A lone glutamate sits on a strand of this target, an ABM domain-containing protein from Ilumatobacter. It belongs to a site where helices and strands bring together aromatic, aliphatic and positively charged side chains. The binder is an antibody Fv. All the structures and binding effects described here come from computation, and none is an experimental result.

Target: MTLMLAHEDYVQRGRRNYGQIMLIVAGSIITESGGREPFFNAVQPMVSATREEPGCHEYAFTPDPTDDNRVLLYELWEDQAALDRHFSSAHMADWQEKRKCLAIARASIKKYTISSVADLG

Starting design: VH: QVQLVQSGAEVKKPGSSVKVSCKASGGTSNDYTISWVRQAPGQGLEWMGGIILYFGIANYAQKFQGRVTITADESTSTAYMELSSLRSEDTAVYYCARWGQDPNGSTYFDVWGQGTMVTVSS VL: QSVLTQPPSVSGAPGQRVTISCTGGNSNIVKGEGFHWYQQLPGAAPKLLIYGNDKRASGVPDRFSGSQSGTSASLAITGLQADDEADYYCQSDDDKTASDFFGGGTQLTVL

Backbone model:
Amino acid sequence: MTLMLAHEDYVQRGRRNYGQIMLIVAGSIITESGGREPFFNAVQPMVSATREEPGCHEYAFTPDPTDDNRVLLYELWEDQAALDRHFSSAHMADWQEKRKCLAIARASIKKYTISSVADLG
Amino acid sequence: QVQLVQSGAEVKKPGSSVKVSCKASGGTSNDYTISWVRQAPGQGLEWMGGIILYFGIANYAQKFQGRVTITADESTSTAYMELSSLRSEDTAVYYCARWGQDPNGSTYFDVWGQGTMVTVSS
Amino acid sequence: QSVLTQPPSVSGAPGQRVTISCTGGNSNIVKGEGFHWYQQLPGAAPKLLIYGNDKRASGVPDRFSGSQSGTSASLAITGLQADDEADYYCQSDDDKTASDFFGGGTQLTVL
């Protein structure tokens, strides 16, 4: 998909920032029954704006194909400073307000510090 | 150094609510979870729930589902825990604590607030 | 009730070695993440001692050590000192819906 190719390019550029520690933010969000579609509809403006941020190499919310209530999250950030700027952005503030109306039951999200990368294709 | 400073002690009547604050300071990043853990007199530690500070998503222990609300104000780096329909068995010290971040993604509480005593009595 | 089981108390004399066990069911085990230990001195908030089964928190002397085997974890304290007298709690990763993912606690008395 065209979006996946663009993300791959950003990951390769991110690896050229020598001495910086890249970060993955990944996990899942569980909605109440019927809550996943409204979640995806509400999150689109935040995703679009986030993908334009300097230092954002990947930013994706995708459905779990085997669990209708589960959203998978994958983010790749150039460094902690990029992630901190994201959290302070206007589109994140707007998202925080929209999120209050969504039927989110719980989340399990982790930040991973990348120690090495091997290109598998 | 991250420090967690909690609001002061409270005395409440049965049936009322309490809201305890936990302000994080001294850190370089706010992308971590603040959890709430209580301890009744002479008893062990009991996890109540937690909130990912900047994502605003809370997870709750099933025992407290429906009675506890955990929120955050990202602009002040402050988390809040509100416990409603208080009963005498809710008398406890309420701690906030930060989940540590390490390369293996392990979840442990590396920084603790000083605790807030909540006494529920008629 | 706690899913993690600890003995309610242990004791030892100064200079001796004590161990505190923590036994969980399969739901309390997360591969690669492990068990964590906290010390709570009288009147104080808990303090992290050991994380990830065997890693010491900053400032914790090497006479505190942790280990894990299967669904069980152990905290060992060698060279026991009077100011080690405290409550000790184990914690496992990963039951974010359980209020009791801490062990019930172990009171250590130094005789």
């Amino acid at each position: 998909m065209t979006l996946m190719l663009a993300h791959e390019d950003y990951v390769q550029r991110g690896r050229r920032n020598y001495g910086q520690i890249m970060l993955i933010v990944a996990g899942s969000i569980i909605t109440e029954s019927g809550g996943r579609e409204p979640f995806f509809n509400a999150v689109q403006p935040m995703v679009s704006a986030t993908r334009e941020e300097p230092g954002c190499h990947e930013y994706a919310f995708t459905p779990d194909p085997t669990d209708d209530n589960r959203v998978l999250l994958y983010e790749l950030w150039e460094d902690q400073a990029a992630l901190d700027r994201h959290f302070s952005s206007a589109h994140m503030a707007d998202w925080q307000e929209k999120r209050k109306c969504l039927a989110i039951a719980r989340a399990s999200i982790k930040k991973y510090t990348i120690s090495s990368v091997a290109d598998l294709g | 150094q991250v420090q967690l400073v909690q609001s002061g002690a409270e005395v409440k009547k049965p049936g009322s609510s309490v809201k305890v604050s936990c302000k994080a300071s001294g850190g370089t990043s706010n992308d971590y979870t603040i959890s709430w853990v209580r301890q009744a007199p002479g008893q062990g530690l009991e996890w109540m729930g937690g909130i990912i500070l900047y994502f605003g998503i809370a997870n709750y222990a099933q025992k407290f589902q429906g009675r506890v609300t955990i929120t955050a104000d990202e602009s002040t780096s402050t988390a809040y825990m509100e416990l409603s329909s208080l009963r005498s068995e809710d008398t406890a010290v309420y701690y906030c604590a930060r989940w540590g971040q390490d390369p293996n993604g392990s979840t442990y509480f590396d920084v603790w607030g000083q605790g807030t005593m909540v006494t529920v009595s008629s | 009730q706690s899913v993690l089981t600890q003995p309610p108390s242990v004791s030892g004399a100064p200079g001796q070695r004590v161990t505190i066990s923590c036994t969980g069911g399969n739901s309390n085990i997360v591969k690669g993440e492990g068990f964590h230990w906290y010390q709570q001195l009288p009147g104080a908030a808990p303090k992290l001692l050991i994380y990830g089964n065997d890693k010491r928190a900053s400032g914790v002397p090497d006479r505190f050590s942790g280990s894990q085997s299967g669904t069980s974890a152990s905290l060992a304290i060698t060279g026991l000192q009077a100011d080690d007298e405290a409550d000790y709690y184990c914690q496992s990763d990963d039951d974010k819906t359980a209020s009791d993912f801490f062990g019930g606690g172990t009171q250590l008395t130094v005789l």

Numbering runs sequentially along each chain. Antibody residues are marked heavy or light, and unmarked residues are the target's. At the start, CDR-H2 makes most of the contacts, reaching from F87 and R99 on the helices to R106 and A107 on a strand. Heavy D31 forms a salt bridge with K111, and light E33 forms one with K110.

The first variant combines heavy S29L in CDR-H1 with heavy F55D in CDR-H2, and predicted affinity is far lower. Heavy S29 only grazes Q80 and D84, while the backbone of heavy F55 hydrogen-bonds to R99. The variant cannot be placed reliably on the target, and the pairing hides which mutation is responsible.

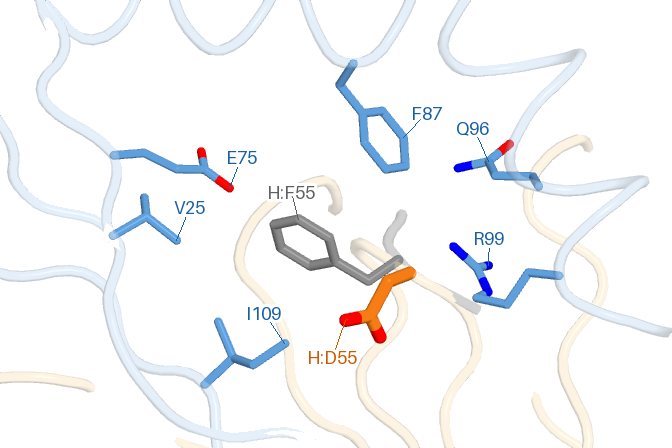
Heavy F55D near target F87, Q96, R99 and I109, with the old side chain gray, the new one orange and target residues blue. Throughout, dashed lines are the polar contacts of just the one model drawn; some don't hold up in repeat predictions, and the text doesn't count them.

Heavy Y54K with heavy N59D, both in CDR-H2, also gives much lower predicted affinity. Heavy Y54 rests against F87 and bonds to Q96 through its backbone. Heavy N59 lies along R106 and hydrogen-bonds to the A107 backbone. With charges at both positions, no dependable binding arrangement emerges.

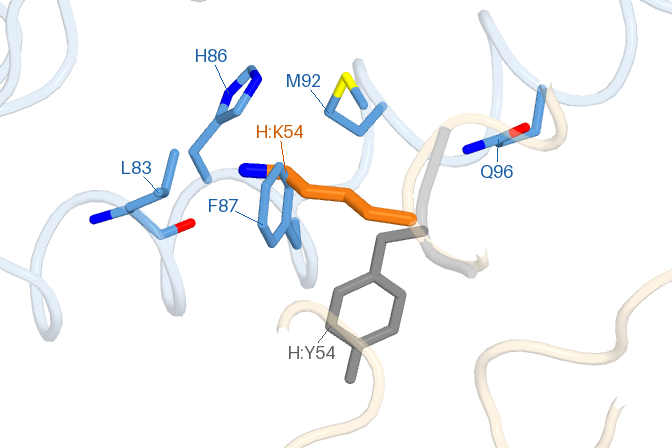
Heavy Y54K, laid onto the earlier design's pose, near target H86, F87 and Q96.

With heavy I52K, predicted affinity drops steeply. This CDR-H2 isoleucine has no consistent target contact, yet replacing it leaves the pose uncertain. A charge here may disturb the loop or be hard to bury beside the target's strand.

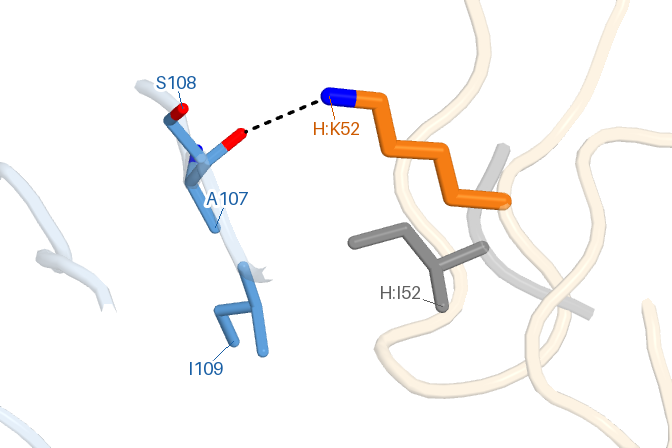
Heavy I52K beside target A107, S108 and I109.

Heavy F55L gives higher predicted affinity. Where phenylalanine offers a backbone hydrogen bond to R99, leucine makes one to W95 and nestles against W95 and I109. Heavy D31 loses its close packing with K111. The smaller, branched side chain probably fits this hydrophobic spot better than a flat ring, and the variant becomes the working design.

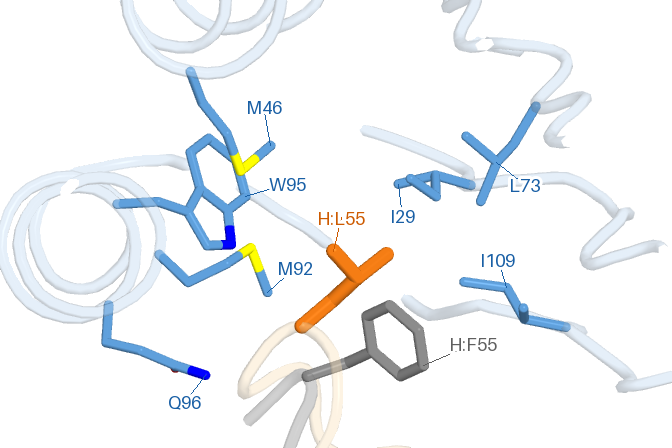
Heavy F55L among target L73, M92, W95 and I109.

Next come heavy T107S and heavy D110E in CDR-H3, and predicted affinity is higher again. Neither new residue holds a target contact. The threonine's faint touch on K110 disappears, as does a backbone hydrogen bond from heavy G105 to that lysine. The contacts do not explain the gain, and both mutations are carried forward together.

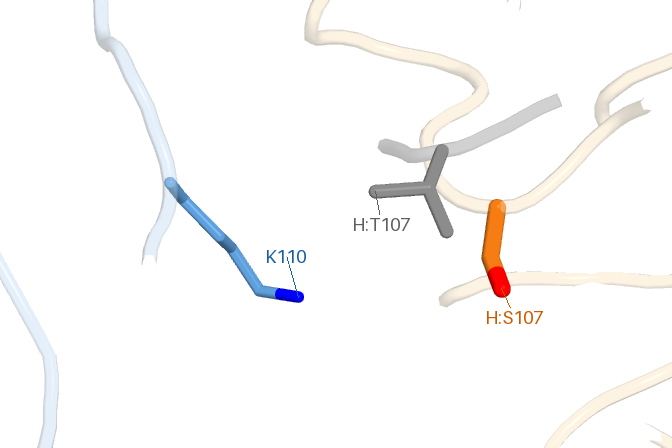
Heavy T107S near target K110.

Heavy S29L, now alone, leaves predicted affinity about the same and is not kept. Leucine gives up the serine's marginal contact with Q80 and D84. This points to heavy F55D as the problem in the first variant, plausibly a charge in a hydrophobic spot, although the background has since changed.

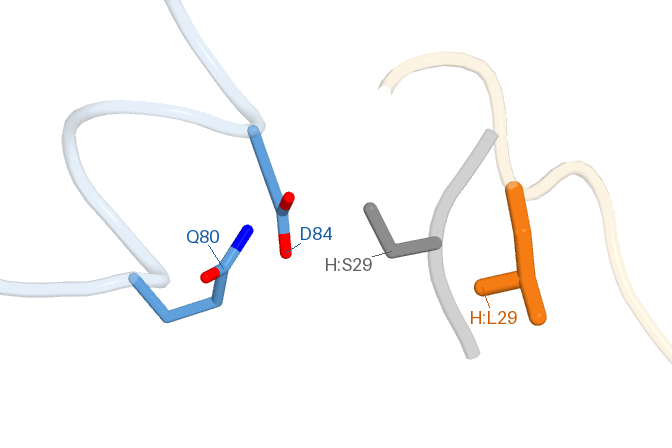
Heavy S29L near target Q80 and D84.

For heavy Y54F, predicted affinity is far lower. In the working design, the tyrosine now sits against V25, E75, L83 and H86, hydrogen-bonding to E75 and H86. Phenylalanine keeps V25 but otherwise turns to F87 and M92, with a backbone bond to Q96. Only a hydroxyl separates these side chains, so its bonds likely hold the ring in place.

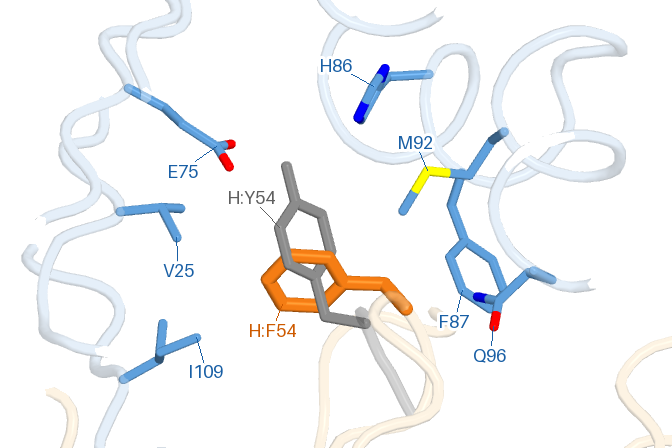
Heavy Y54F among target V25, E75, H86, F87 and M92.

Pairing heavy N59M with light D95T in CDR-L3 makes predicted affinity much lower. Methionine lies along A105, R106 and A107 but lacks the asparagine's hydrogen bond, and threonine gives up the aspartate's salt bridge to K110. The pose shifts: light D93 gains a salt bridge to R106, heavy Y54 trades H86 for F87, and heavy I57 leaves I29. Either mutation could be the cause.

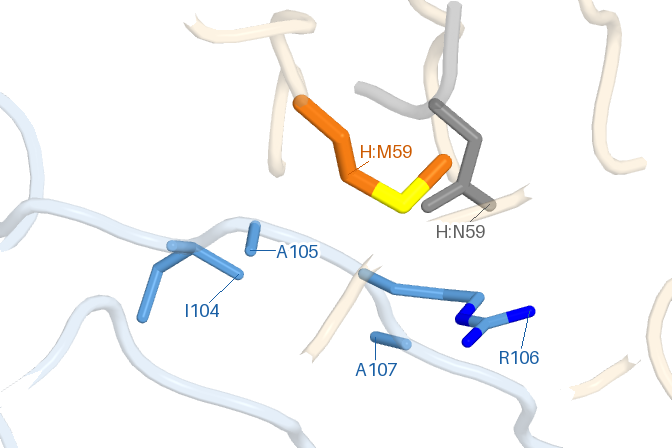
Heavy N59M beside target A105, R106 and A107.

Heavy G56D in CDR-H2 with light T97R in CDR-L3 yields lower predicted affinity. The aspartate keeps the glycine's backbone bond to R99 without adding a salt bridge. The arginine loses the threonine's slight contact with R106, and neighboring light K96 loses its backbone bond there. Repulsion between the arginines is possible, but neither mutation is isolated.

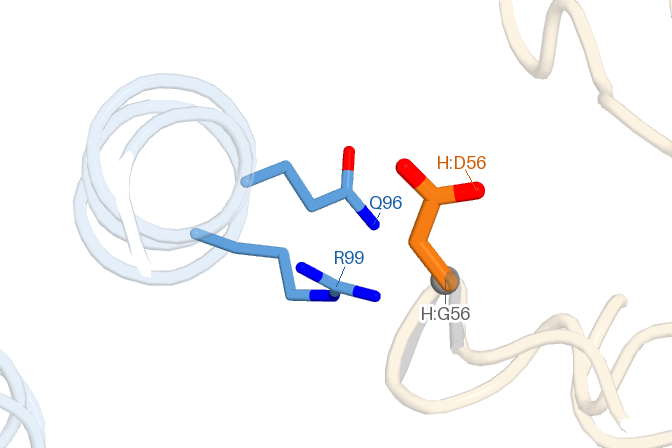
Heavy G56D near target Q96 and R99.

Predicted affinity hardly moves with heavy S106G in CDR-H3. The serine only brushes K110 and glycine makes no lasting contact, so little seems to be at stake. The working design keeps its serine.

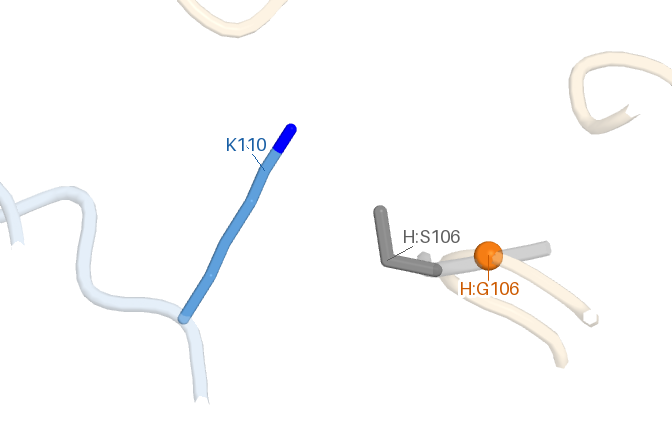
Heavy S106G near target K110.

Heavy Y32I in CDR-H1 brings lower predicted affinity. The tyrosine hydrogen-bonds to K111, which an isoleucine side chain cannot do. Heavy S29 gains a bond to Q80 and heavy D31 meets L83, but heavy Y54 slips off V25. Both the missing bond and this rearrangement may contribute.

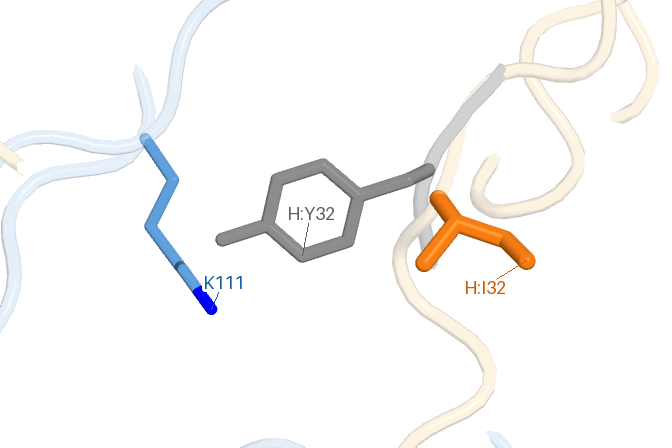
Heavy Y32I near target K111.

With heavy A58V in CDR-H2, predicted affinity is higher. Alanine and valine both just skim A105, so the contacts offer no explanation. Valine favors an extended backbone and might steady the stretch between heavy I57 and heavy N59. It joins the working design.

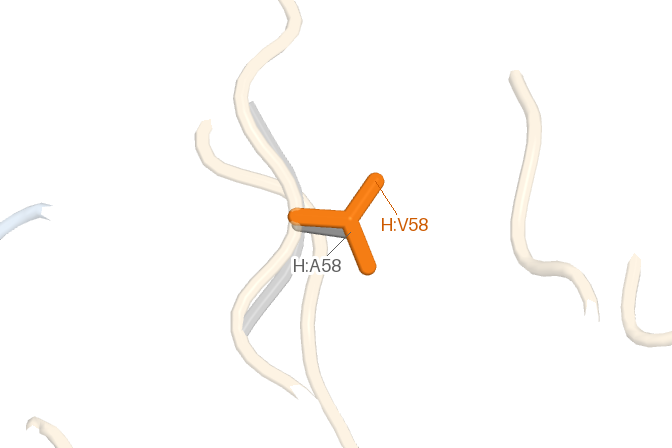
Heavy A58V, with no target residue close enough to be drawn.

Light E33G in CDR-L1 leaves predicted affinity essentially unchanged and is set aside. A salt bridge to K110 goes, while heavy Y32 picks up its bond to K111 in this model. The bridge may be dispensable because light D95 can also pair with K110.

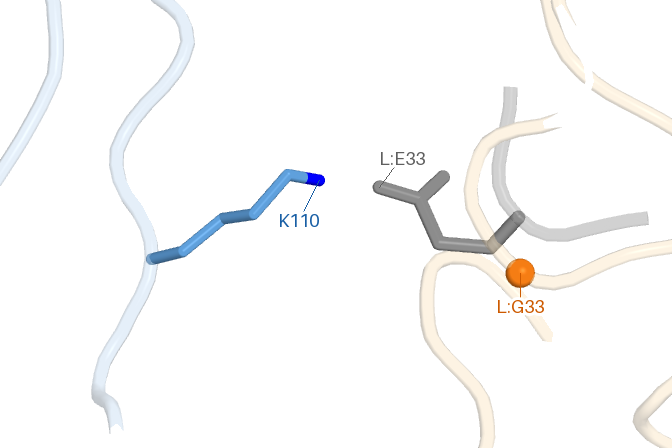
Light E33G near target K110.

Heavy Y54Q sends predicted affinity far lower. The tyrosine's packing among V25, E75, L83 and H86 and its bond to E75 give way to an unresolved pose. Glutamine can form hydrogen bonds, but it probably lacks the reach and bulk needed here.

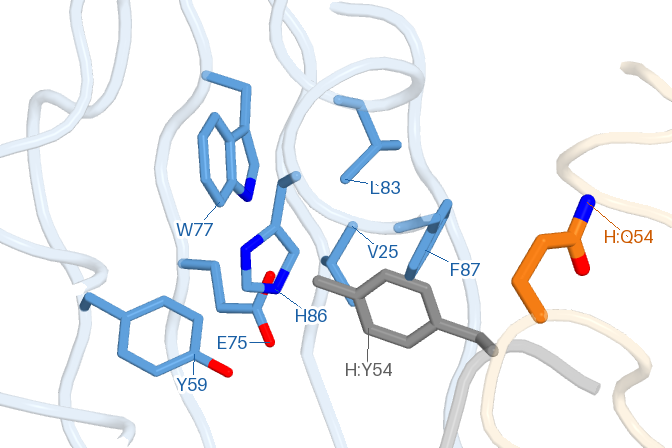
Heavy Y54Q among target V25, E75, W77, L83 and H86.

Light D100E in CDR-L3 makes no appreciable difference to predicted affinity. Neither acid engages the target steadily, though light D95 gains a hydrogen bond to S108. The mutation is not retained.

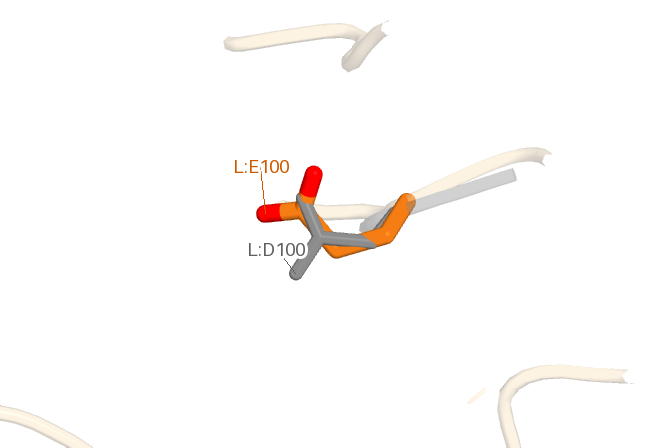
Light D100E, with no target residue near enough to be shown.

After heavy G56Y, predicted affinity is also about level. The backbone bond to R99 survives, and the new ring leans on Q96 and R99. Next door, heavy L55 gains contact with F61 but loses its own backbone bond to R99. These changes may cancel, and the glycine stays.

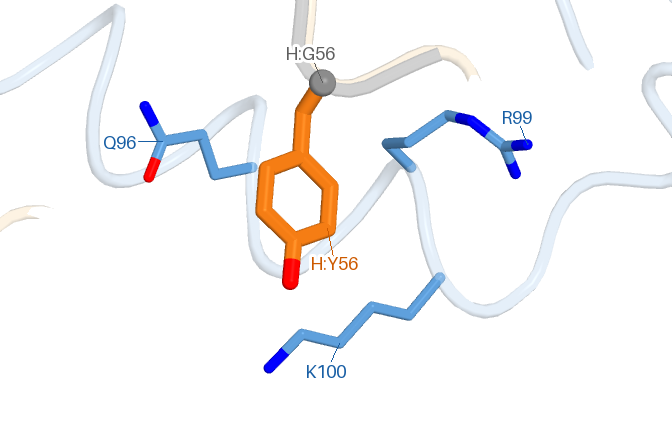
Heavy G56Y near target Q96, R99 and K100.

Heavy Y54T results in much lower predicted affinity. Threonine touches F87 in place of the tyrosine's partners V25, E75, L83 and H86. Heavy L55 also loses its packing with W95, though heavy S29 gains a bond to Q80. A hydroxyl on so short a side chain apparently cannot reach E75.

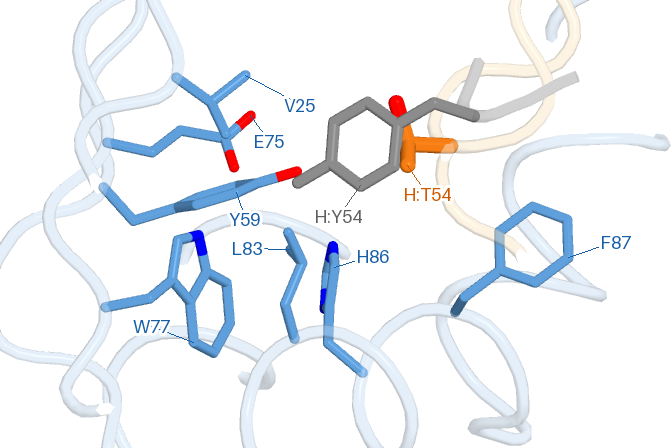
Heavy Y54T among target V25, E75, L83, H86 and F87.

The best design overall carries heavy F55L, A58V, T107S and D110E. Its predicted affinity is far higher than that of the starting design, and its modelled interface is moderately confident.

Final design: VH: QVQLVQSGAEVKKPGSSVKVSCKASGGTSNDYTISWVRQAPGQGLEWMGGIILYLGIVNYAQKFQGRVTITADESTSTAYMELSSLRSEDTAVYYCARWGQDPNGSSYFEVWGQGTMVTVSS VL: QSVLTQPPSVSGAPGQRVTISCTGGNSNIVKGEGFHWYQQLPGAAPKLLIYGNDKRASGVPDRFSGSQSGTSASLAITGLQADDEADYYCQSDDDKTASDFFGGGTQLTVL

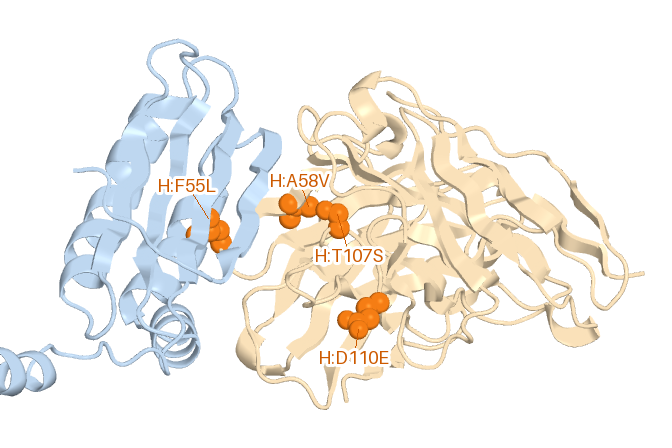
The final complex, with the target pale blue, the binder pale orange and side chains that differ from the start as orange spheres.

The predictions favor a binder that grips this target mainly through CDR-H2. Heavy position 54 calls for tyrosine, whose ring fits among V25, L83 and H86 while its hydroxyl reaches E75. Heavy position 55 does best with leucine against W95 and I109. Hydrophobic heavy I52 covers A107, heavy I57 meets I29, I104 and A107, and heavy N59 bonds to the A107 backbone. Valine is preferred at heavy position 58, as is the pairing of heavy S107 and heavy E110, though direct contacts explain neither preference.

Around this core, the modelled interface is polar: heavy D31 and heavy Y32 can engage K111, and light D95 pairs with K110, where the additional bridge from light E33 appears optional. The predictions argue against replacing heavy Y54 with a ring alone or a polar group alone, against isoleucine at heavy position 32, and against lysine at heavy position 52. New charges elsewhere in CDR-H2 also look risky, although they appear only alongside other mutations.